Nanobody design against a Ruminococcus DUF3846 protein

The nanobody covers a mostly helical surface in the C-terminal half of its target, a DUF3846 domain-containing protein from Ruminococcus. Aromatic and aliphatic side chains mix there with charged ones, and a short loop links the helical stretches. All structures and binding effects described here come from prediction, and none has been measured.

Target sequence: MKVLIETPEDSLSLENEVIKAVSEGAEHCFPLERLEEAVVITTDMGPFYDDMGLALRMDDGTAVFILSGHRDYDPFLFQQLSKSIEIDYEAIIQASACTDNKIFRIYKRD

Starting nanobody: QVQLQESGGGLVQAGGSLRLSCAASGSTISNLPSGWYRQAPGKQREFVAISYKSSSYYAGSVKGRFTISRDNAKNTVYLQMNSLEPEDTAVYYCNVQESITHYWGQGTQVTVSA

The two are predicted to dock like this:
């Protein structure tokens, strides 16, 4: 299943160790312990479109995706997720400078 | 325990510059993610910039205008703010991460007048 955080009405947060994603009016809740992997995906779409996004893969194959231009991207990544798991800041920075189609892993459950 | 003390805030006209300092004590921060957040009146605290090792990342609204840097001998992280705009008016907070623990300073006020 894919959960896309695209519009201003969509939202993503980490509340009480639960990832809460609202997409197309539907609420999806994932306990953080179900998070298997987080990656930043970059594209070559250029400066006129968001060229970076965060993908969260759950242990059942569900993916939650948020574009870097969405208002919840920075708060989720730097203020919420970072308080509960160790994210790879070097990978995040490399992704922000990338202009090619690439995947940068920032977290993997052991 | 890490204690953080910000300084360098003040009143500046639009287009002006300020340099913020965050002096850390209690632990060495040279290998810790260290950065800046800000909170404008009536708004939530927002990410501004973070430095880790020799690399840095910026919020889109400040990229190209703000520069984060370090002086490891002084256990200090800096934020150089250029081309300031009224929208940059906020209390600026230093943040240091040790694993999943976040340490915060008390904040320094930056006010940008039109």
């Amino acid at each position: 299943m894919k959960v896309l955080i695209e519009t201003p009405e969509d939202s993503l947060s980490l509340e009480n160790e639960v990832i809460k994603a609202v997409s197309e009016g539907a609420e999806h809740c994932f306990p953080l312990e179900r998070l298997e992997e987080a990656v930043v995906i970059t594209t070559d779409m250029g400066p006129f479109y968001d060229d970076m996004g965060l993908a969260l893969r759950m242990d059942d194959g569900t993916a939650v995706f948020i574009l870097s231009g969405h208002r919840d991207y920075d708060p989720f990544l730097f203020q919420q997720l970072s308080k509960s798991i160790e994210i790879d800041y070097e990978a995040i920075i490399q992704a922000s400078a990338c202009t090619d189609n690439k995947i940068f892993r920032i977290y993997k459950r052991d | 325990q890490v204690q953080l003390q910000e300084s360098g805030g003040g009143l500046v006209q639009a287009g002006g510059s300020l340099r913020l300092s965050c002096a850390a004590s209690g632990s060495t921060i040279s290998n810790l993610p260290s950065g800046w957040y800000r909170q404008a009146p009536g708004k939530q605290r927002e990410f501004v910039a973070i430095s880790y090792k020799s690399s840095s990342y910026y919020a889109g609204s400040v990229k190209g205008r703000f520069t984060i840097s370090r002086d490891n001998a002084k256990n200090t992280v800096y934020l150089q703010m250029n081309s300031l705009e009224p929208e940059d008016t906020a209390v600026y907070y230093c943040n240091v991460q040790e694993s999943i623990t976040h340490y915060w300073g008390q904040g320094t006020q930056v006010t940008v007048s039109a």

Residues are numbered sequentially along each chain, not by an antibody scheme. At the start, the binder's CDR1 and CDR2 gather around target Tyr89, with CDR2 also reaching Phe78, Glu90, Ile93 and Ser96. CDR3 lies along target Ser82 to Glu86 and meets Tyr89, while the framework contacts target Asp74, Phe78 and Gln79. Each mutant is made from, and compared with, the best design so far, called the incumbent. Substitutions are always in the binder.

1. Tryptophan in place of Ala59 is predicted to destabilize the complex severely. This CDR2 alanine only grazes target Asp74, and the mutant cannot be placed reliably on the target. A large indole ring may simply not fit at this edge of the interface.

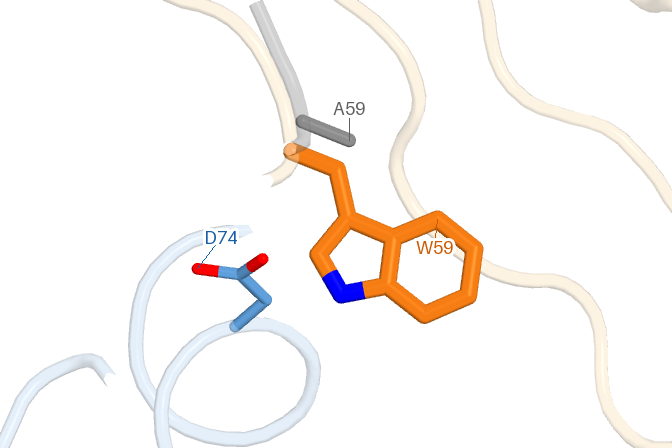
Tryptophan in place of Ala59 beside target Asp74, with the old side chain gray, the new one orange and target residues blue. In every panel, a dashed line is a polar contact in that particular model; the text goes by what most predictions agree on, which may be fewer bonds.

2. With phenylalanine in place of Tyr52 in CDR2, predicted affinity is essentially unchanged. The ring still rests on target Tyr89 and now touches Glu90, while binder Tyr57 picks up target Met52. The hydroxyl appears dispensable, but removing it brings no advantage, so the starting design remains the incumbent.

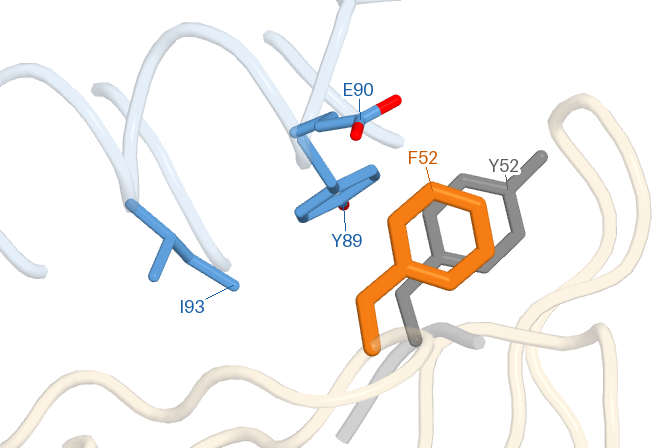
Phenylalanine in place of Tyr52, with target Tyr89, Glu90 and Ile93.

3. Methionine in place of Gln97 and threonine in place of Ile100 are together disfavored by the calculation. In the incumbent's CDR3, Gln97 lies against target Tyr89 and hydrogen-bonds to it, and Ile100 covers target Lys83, Ser84 and Ile85. The mutant's binding geometry is uncertain, and the loss cannot be assigned to either substitution.

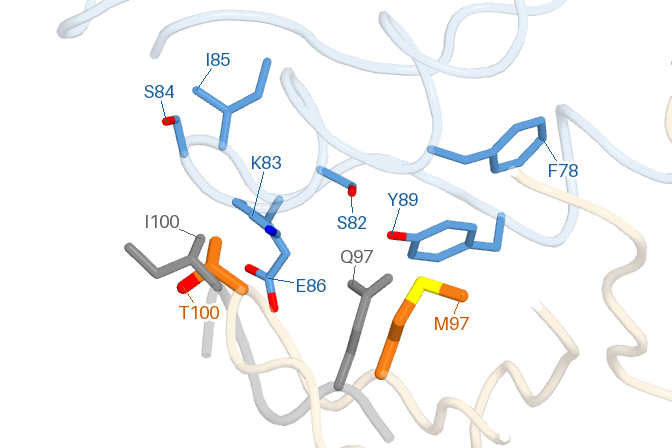
Methionine at 97 and threonine at 100, with target Ser82 to Glu86 and Tyr89.

4. Predicted affinity is much lower with isoleucine in place of Ser55 and histidines in place of Ser99 and Ile100. The original residues contact target Ile93, hydrogen-bond to Glu86 and cover Lys83 to Ile85, respectively. No dependable model of the complex emerges. Added bulk in both CDR2 and CDR3 could be the cause, but the effects are not separable.

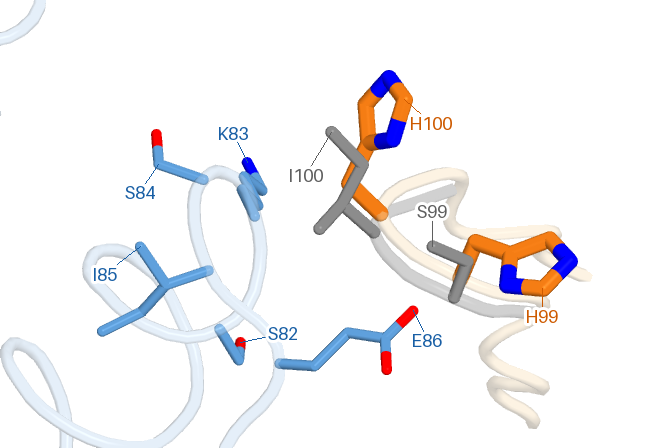
Histidines at 99 and 100, laid onto the incumbent's pose beside target Ser82 to Glu86.

5. Aspartate in place of Ile100, on its own, is strongly disfavored by the calculation. The isoleucine's contact with target Lys83, Ser84 and Ile85 gives way to an unresolved arrangement. A nearby lysine might seem to invite an acid, but the carboxylate would probably have to shed water against Ile85 and sit close to the like-charged Glu86.

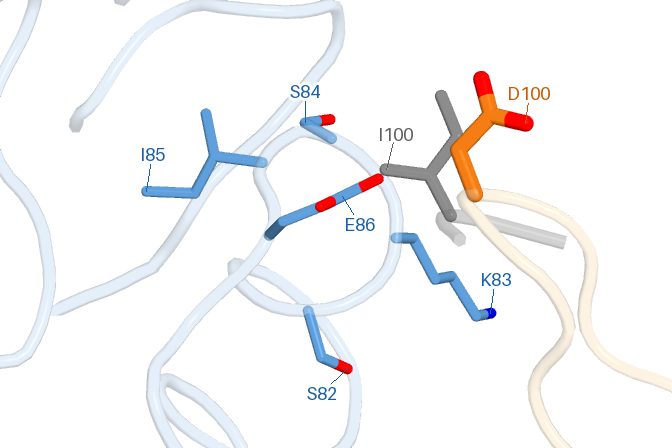
Aspartate in place of Ile100, laid onto the incumbent's pose beside target Ser82 to Glu86.

6. Glycine in place of Pro33, combined with valine in place of Tyr57, is predicted to destabilize the complex greatly. Pro33 in CDR1 sits against target Tyr89, and Tyr57 in CDR2 spans target Phe78 and Ser96. The mutant has no trustworthy placement. Glycine may loosen the loop and valine may fall short of Phe78, though neither is tested alone.

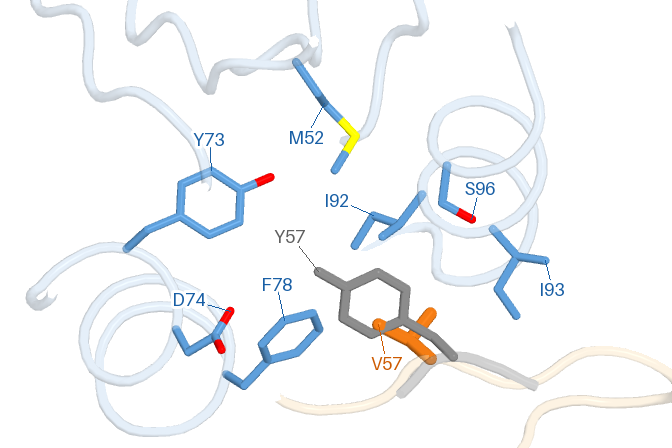
Valine in place of Tyr57, with target residues including Phe78, Ile92, Ile93 and Ser96.

7. With aspartate in place of Tyr52 and asparagine in place of Lys53, predicted affinity is lower. The pair removes a ring that meets target Tyr89 and the positive charge that forms a salt bridge with target Glu90. An acid near Glu90 could add repulsion, but the mutant's position is too uncertain to confirm this.

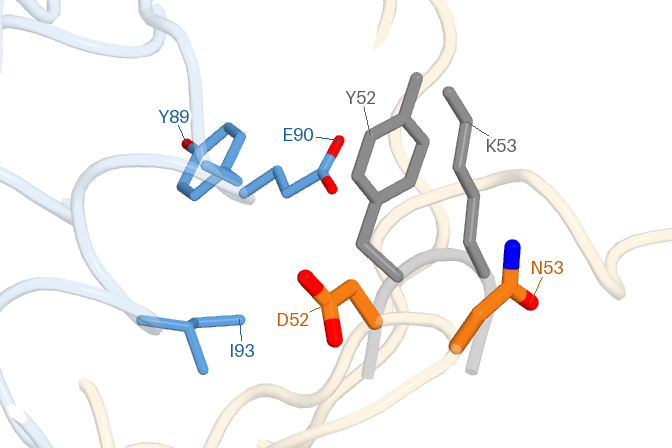
Aspartate at 52 and asparagine at 53, with target Tyr89, Glu90 and Ile93.

8. Leucines in place of Tyr57 and Ile100 are predicted to stabilize the complex. Leu57 keeps the contact with target Phe78 and gives up Ser96, and binder Ile50 now reaches Phe78 too. Leu100 retains target Lys83 to Ile85 and extends to Glu86. A better aliphatic fit around Phe78 is a plausible reason, although either leucine could be responsible. Both are carried forward in the new incumbent.

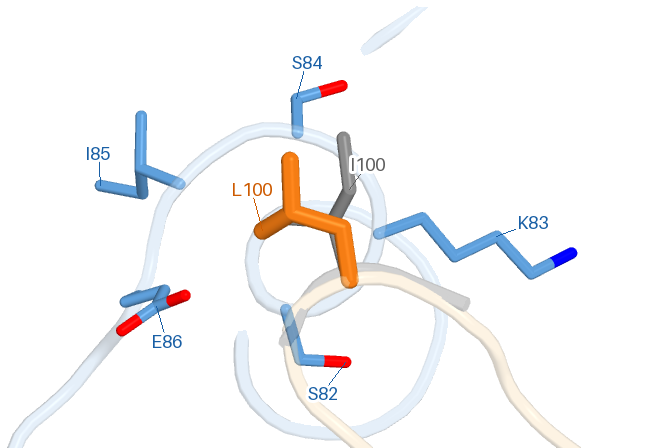
Leucine in place of Ile100, with target Ser82 to Glu86.

9. Glycine in place of Ser56, lysine in place of Ser99 and threonine in place of Leu100 are jointly favored by the calculation. Gly56, like the serine, only brushes target Ile93, but neighboring binder Leu57 gains target Ile92. Lys99 trades a hydrogen bond to target Glu86 for packing against it; the opposite charges may help, though no salt bridge is seen. Thr100 releases Glu86 and keeps Lys83 to Ile85, so this site tolerates a small polar residue. The three substitutions enter the incumbent together, their separate contributions unknown.

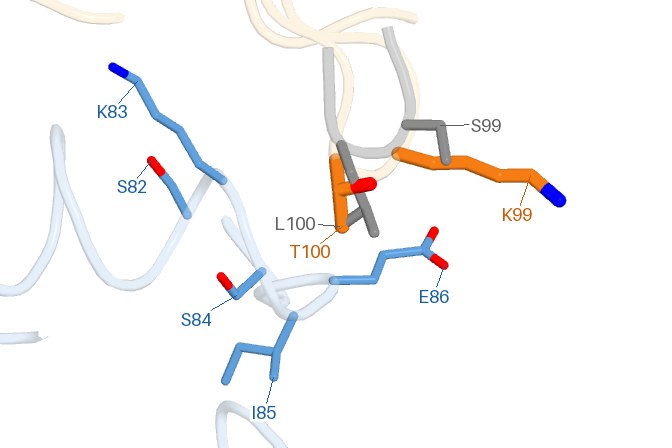
Lysine at 99 and threonine at 100, with target Ser82 to Glu86.

10. Predicted affinity is lower for the mutant with lysine in place of Pro33, glycine in place of Ser55 and valine in place of Thr100. Lys33 still meets target Tyr89, and Val100 covers the same target residues as threonine. Gly55 has little contact with target Ile93, and binder Leu57 loses target Ile92. These modest shifts do not identify which substitution is costly.

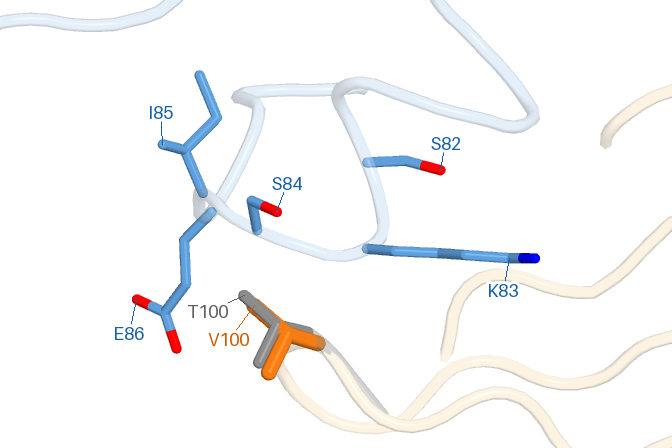
Valine in place of Thr100, with target Ser82 to Glu86.

11. Leucine in place of Pro33 is predicted to destabilize the complex sharply. The proline lies against target Tyr89, whereas the leucine mutant finds no well-defined binding mode. Hydrophobic character is evidently not enough here. Proline's compact ring, or its restraint on the CDR1 backbone, is probably what matters.

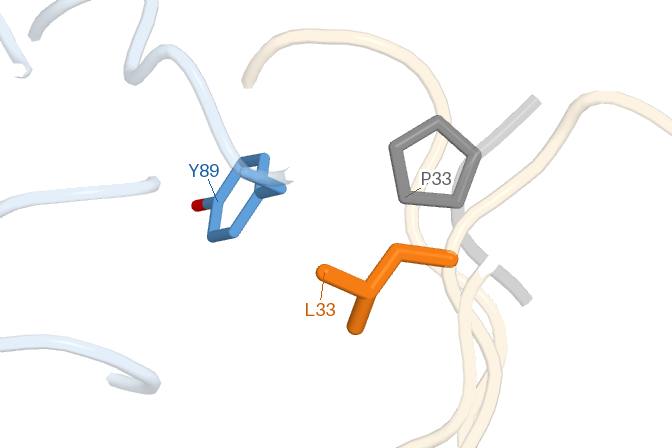
Leucine in place of Pro33, with target Tyr89.

12. Threonine in place of Ile29 leaves predicted affinity about where it was. Neither side chain at this CDR1 position makes lasting contact with the target, which fits the neutral result. The incumbent keeps its isoleucine.

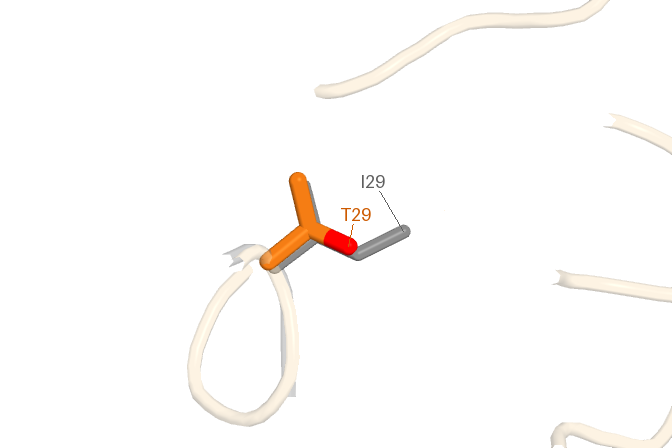
Threonine in place of Ile29, with no target residue near enough to draw.

13. Valine in place of Gln97 is neither favored nor disfavored by the calculation. It loses the hydrogen bond to target Tyr89 but still leans on the ring. Binder Lys53 gains packing with target Glu90, while binder Ser55 and Leu57 let go of target Ile93 and Ile92. The hydrogen bond seems expendable, at least with these rearrangements, and the incumbent stands.

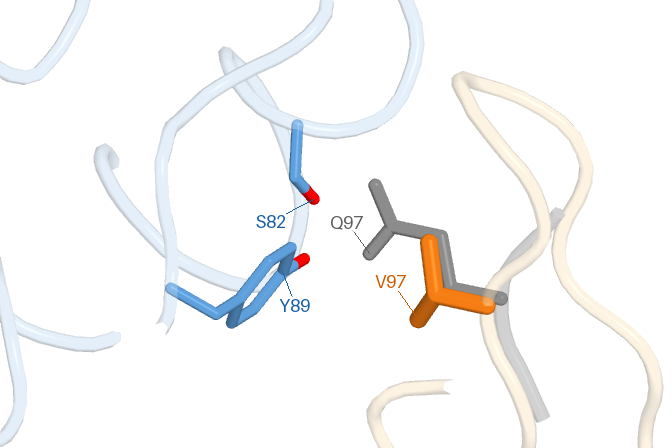
Valine in place of Gln97, with target Ser82 and Tyr89.

14. Valine in place of Pro33, isoleucine in place of Leu57 and tyrosine in place of Lys99 give a much lower predicted affinity. Val33 keeps target Tyr89, Tyr99 keeps Glu86, and Ile57 adds Ile93 to Phe78 and Ile92. Binder Tyr52 also reaches target Ile93. The contacts do not explain the drop, which may reflect the loss of the proline's rigidity or the lysine's charge.

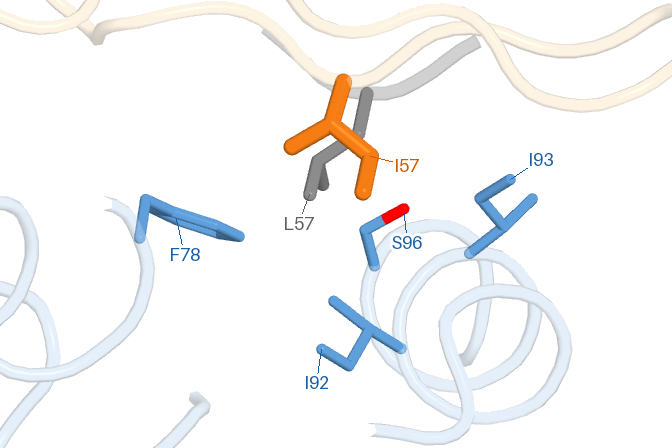
Isoleucine in place of Leu57, with target Phe78, Ile92, Ile93 and Ser96.

15. The calculation strongly disfavors phenylalanine in place of Pro33, serine in place of Gln97 and arginine in place of Lys99. Pro33 and Gln97 both contact target Tyr89, and Lys99 lies on target Glu86; their replacements cannot be located with confidence. Arginine preserves the charge, so disruption around Tyr89 is the likelier explanation, though unproven.

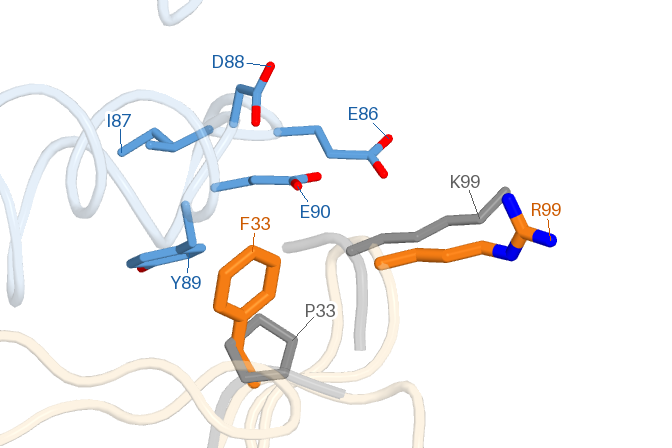
Phenylalanine at 33 and arginine at 99, laid onto the incumbent's pose beside target Glu86 to Glu90.

16. With glycine in place of Ser55 as the only substitution, predicted affinity is higher. Contact with target Ile93 fades, while binder Lys53 adds packing to its salt bridge with target Glu90. A more flexible CDR2 turn may let the lysine settle closer. Gly55 joins the incumbent. The same glycine is present in mutant 10, whose loss therefore probably involves Lys33, Val100 or both.

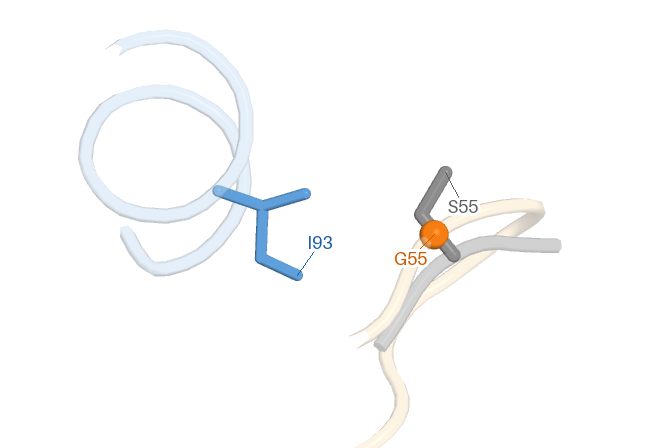
Glycine in place of Ser55, with target Ile93.

17. Alanine in place of Gly55 and valine in place of His102 are predicted to destabilize the complex substantially. Gly55 scarcely meets target Ile93, but His102 in CDR3 hydrogen-bonds to target Ser82 and rests against Lys83. The mutant yields no credible docking arrangement. Valine cannot supply that hydrogen bond, and alanine may stiffen the turn, so either could contribute.

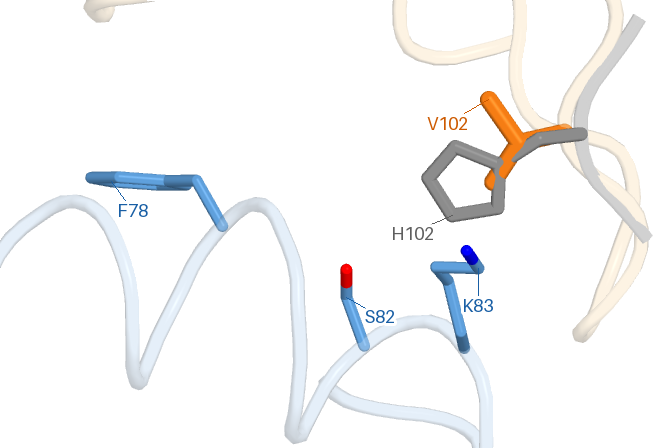
Valine in place of His102, with target Phe78, Ser82 and Lys83.

18. Predicted affinity is far lower with serine in place of Pro33, valine in place of Ile50 and alanine in place of Gly56. Ser33 stays against target Tyr89, but the shorter Val50 in CDR2 hardly reaches it. Ala56, like glycine, only skims target Ile93 and Ser96. Binder Lys53 loses both its packing and its salt bridge with target Glu90, suggesting that a poorer fit around Tyr89 disturbs the neighboring charge pair.

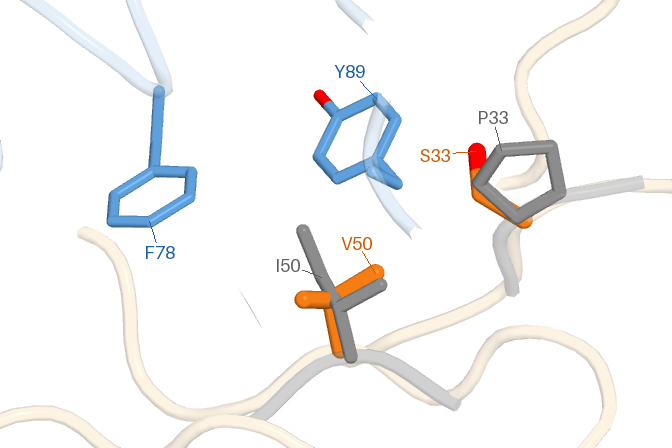
Serine at 33 and valine at 50, with target Phe78 and Tyr89.

19. Threonine in place of Gly56, tyrosine in place of Leu57 and arginine in place of Glu98 are heavily disfavored by the calculation. Thr56 remains marginal to the interface, and CDR3 position 98 has no steady target contact as either residue. Tyr57 keeps target Phe78, gives up Ile92, reaches Met52 and Ser96, and hydrogen-bonds to Asp74. Binder Phe47 also gains target Asp74, and binder Gln97 bonds to the backbone of target Ser82. These added contacts leave the loss unexplained; loop strain or the charge reversal may outweigh them.

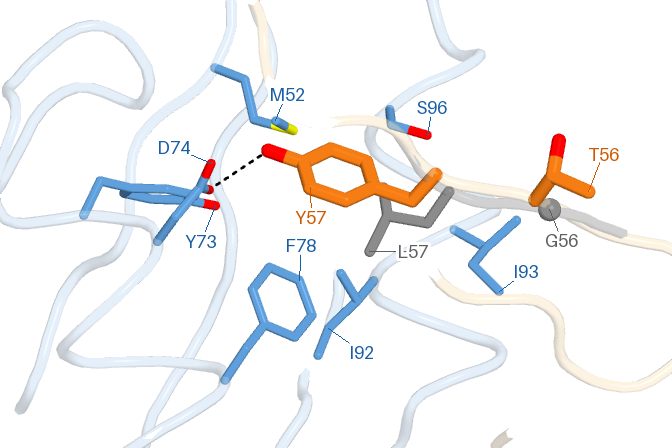
Threonine at 56 and tyrosine at 57, with target residues including Met52, Asp74, Phe78, Ile92 and Ser96.

Mutant 16 is the best design overall, with a much higher predicted affinity than the start and a confidently modelled interface. It carries Gly55, Gly56, Leu57, Lys99 and Thr100.

Final nanobody: QVQLQESGGGLVQAGGSLRLSCAASGSTISNLPSGWYRQAPGKQREFVAISYKSGGLYAGSVKGRFTISRDNAKNTVYLQMNSLEPEDTAVYYCNVQEKTTHYWGQGTQVTVSA

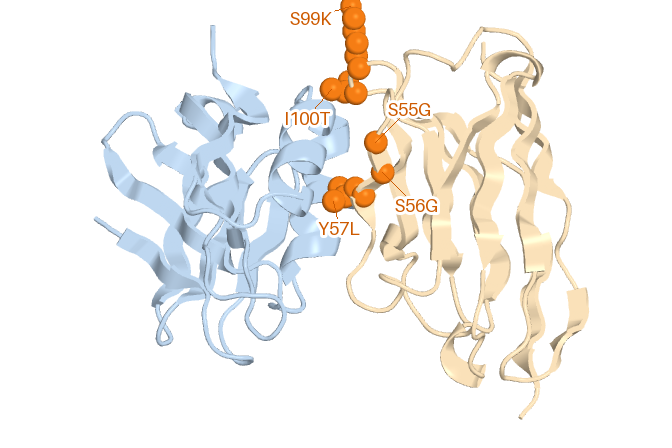
The final complex, with the target pale blue, the binder pale orange and side chains that differ from the start as orange spheres.

The predictions favor a binder that surrounds target Tyr89 with Pro33, Ile50, an aromatic ring at 52 and glutamine or valine at 97, while Lys53 pairs with target Glu90. They favor glycine at 55 and, as parts of combined changes, glycine at 56 and leucine at 57 against target Phe78 and Ile92. In CDR3, the preferred design puts lysine at 99 beside target Glu86, an uncharged residue such as threonine at 100 over Lys83 to Ile85, and His102 against Ser82 and Lys83. The framework contacts persist but are never varied: binder Tyr37 and Arg45 hydrogen-bond to target Phe78 and Gln79, and Phe47 lies against Phe78.

The calculations argue most directly against tryptophan at 59, aspartate at 100 and leucine at 33. Every other replacement of Pro33 also appears in a losing mutant, as do the replacements of Lys53, Ile50 and His102, though always alongside other substitutions. Extra contacts alone are a poor guide to predicted affinity on this surface.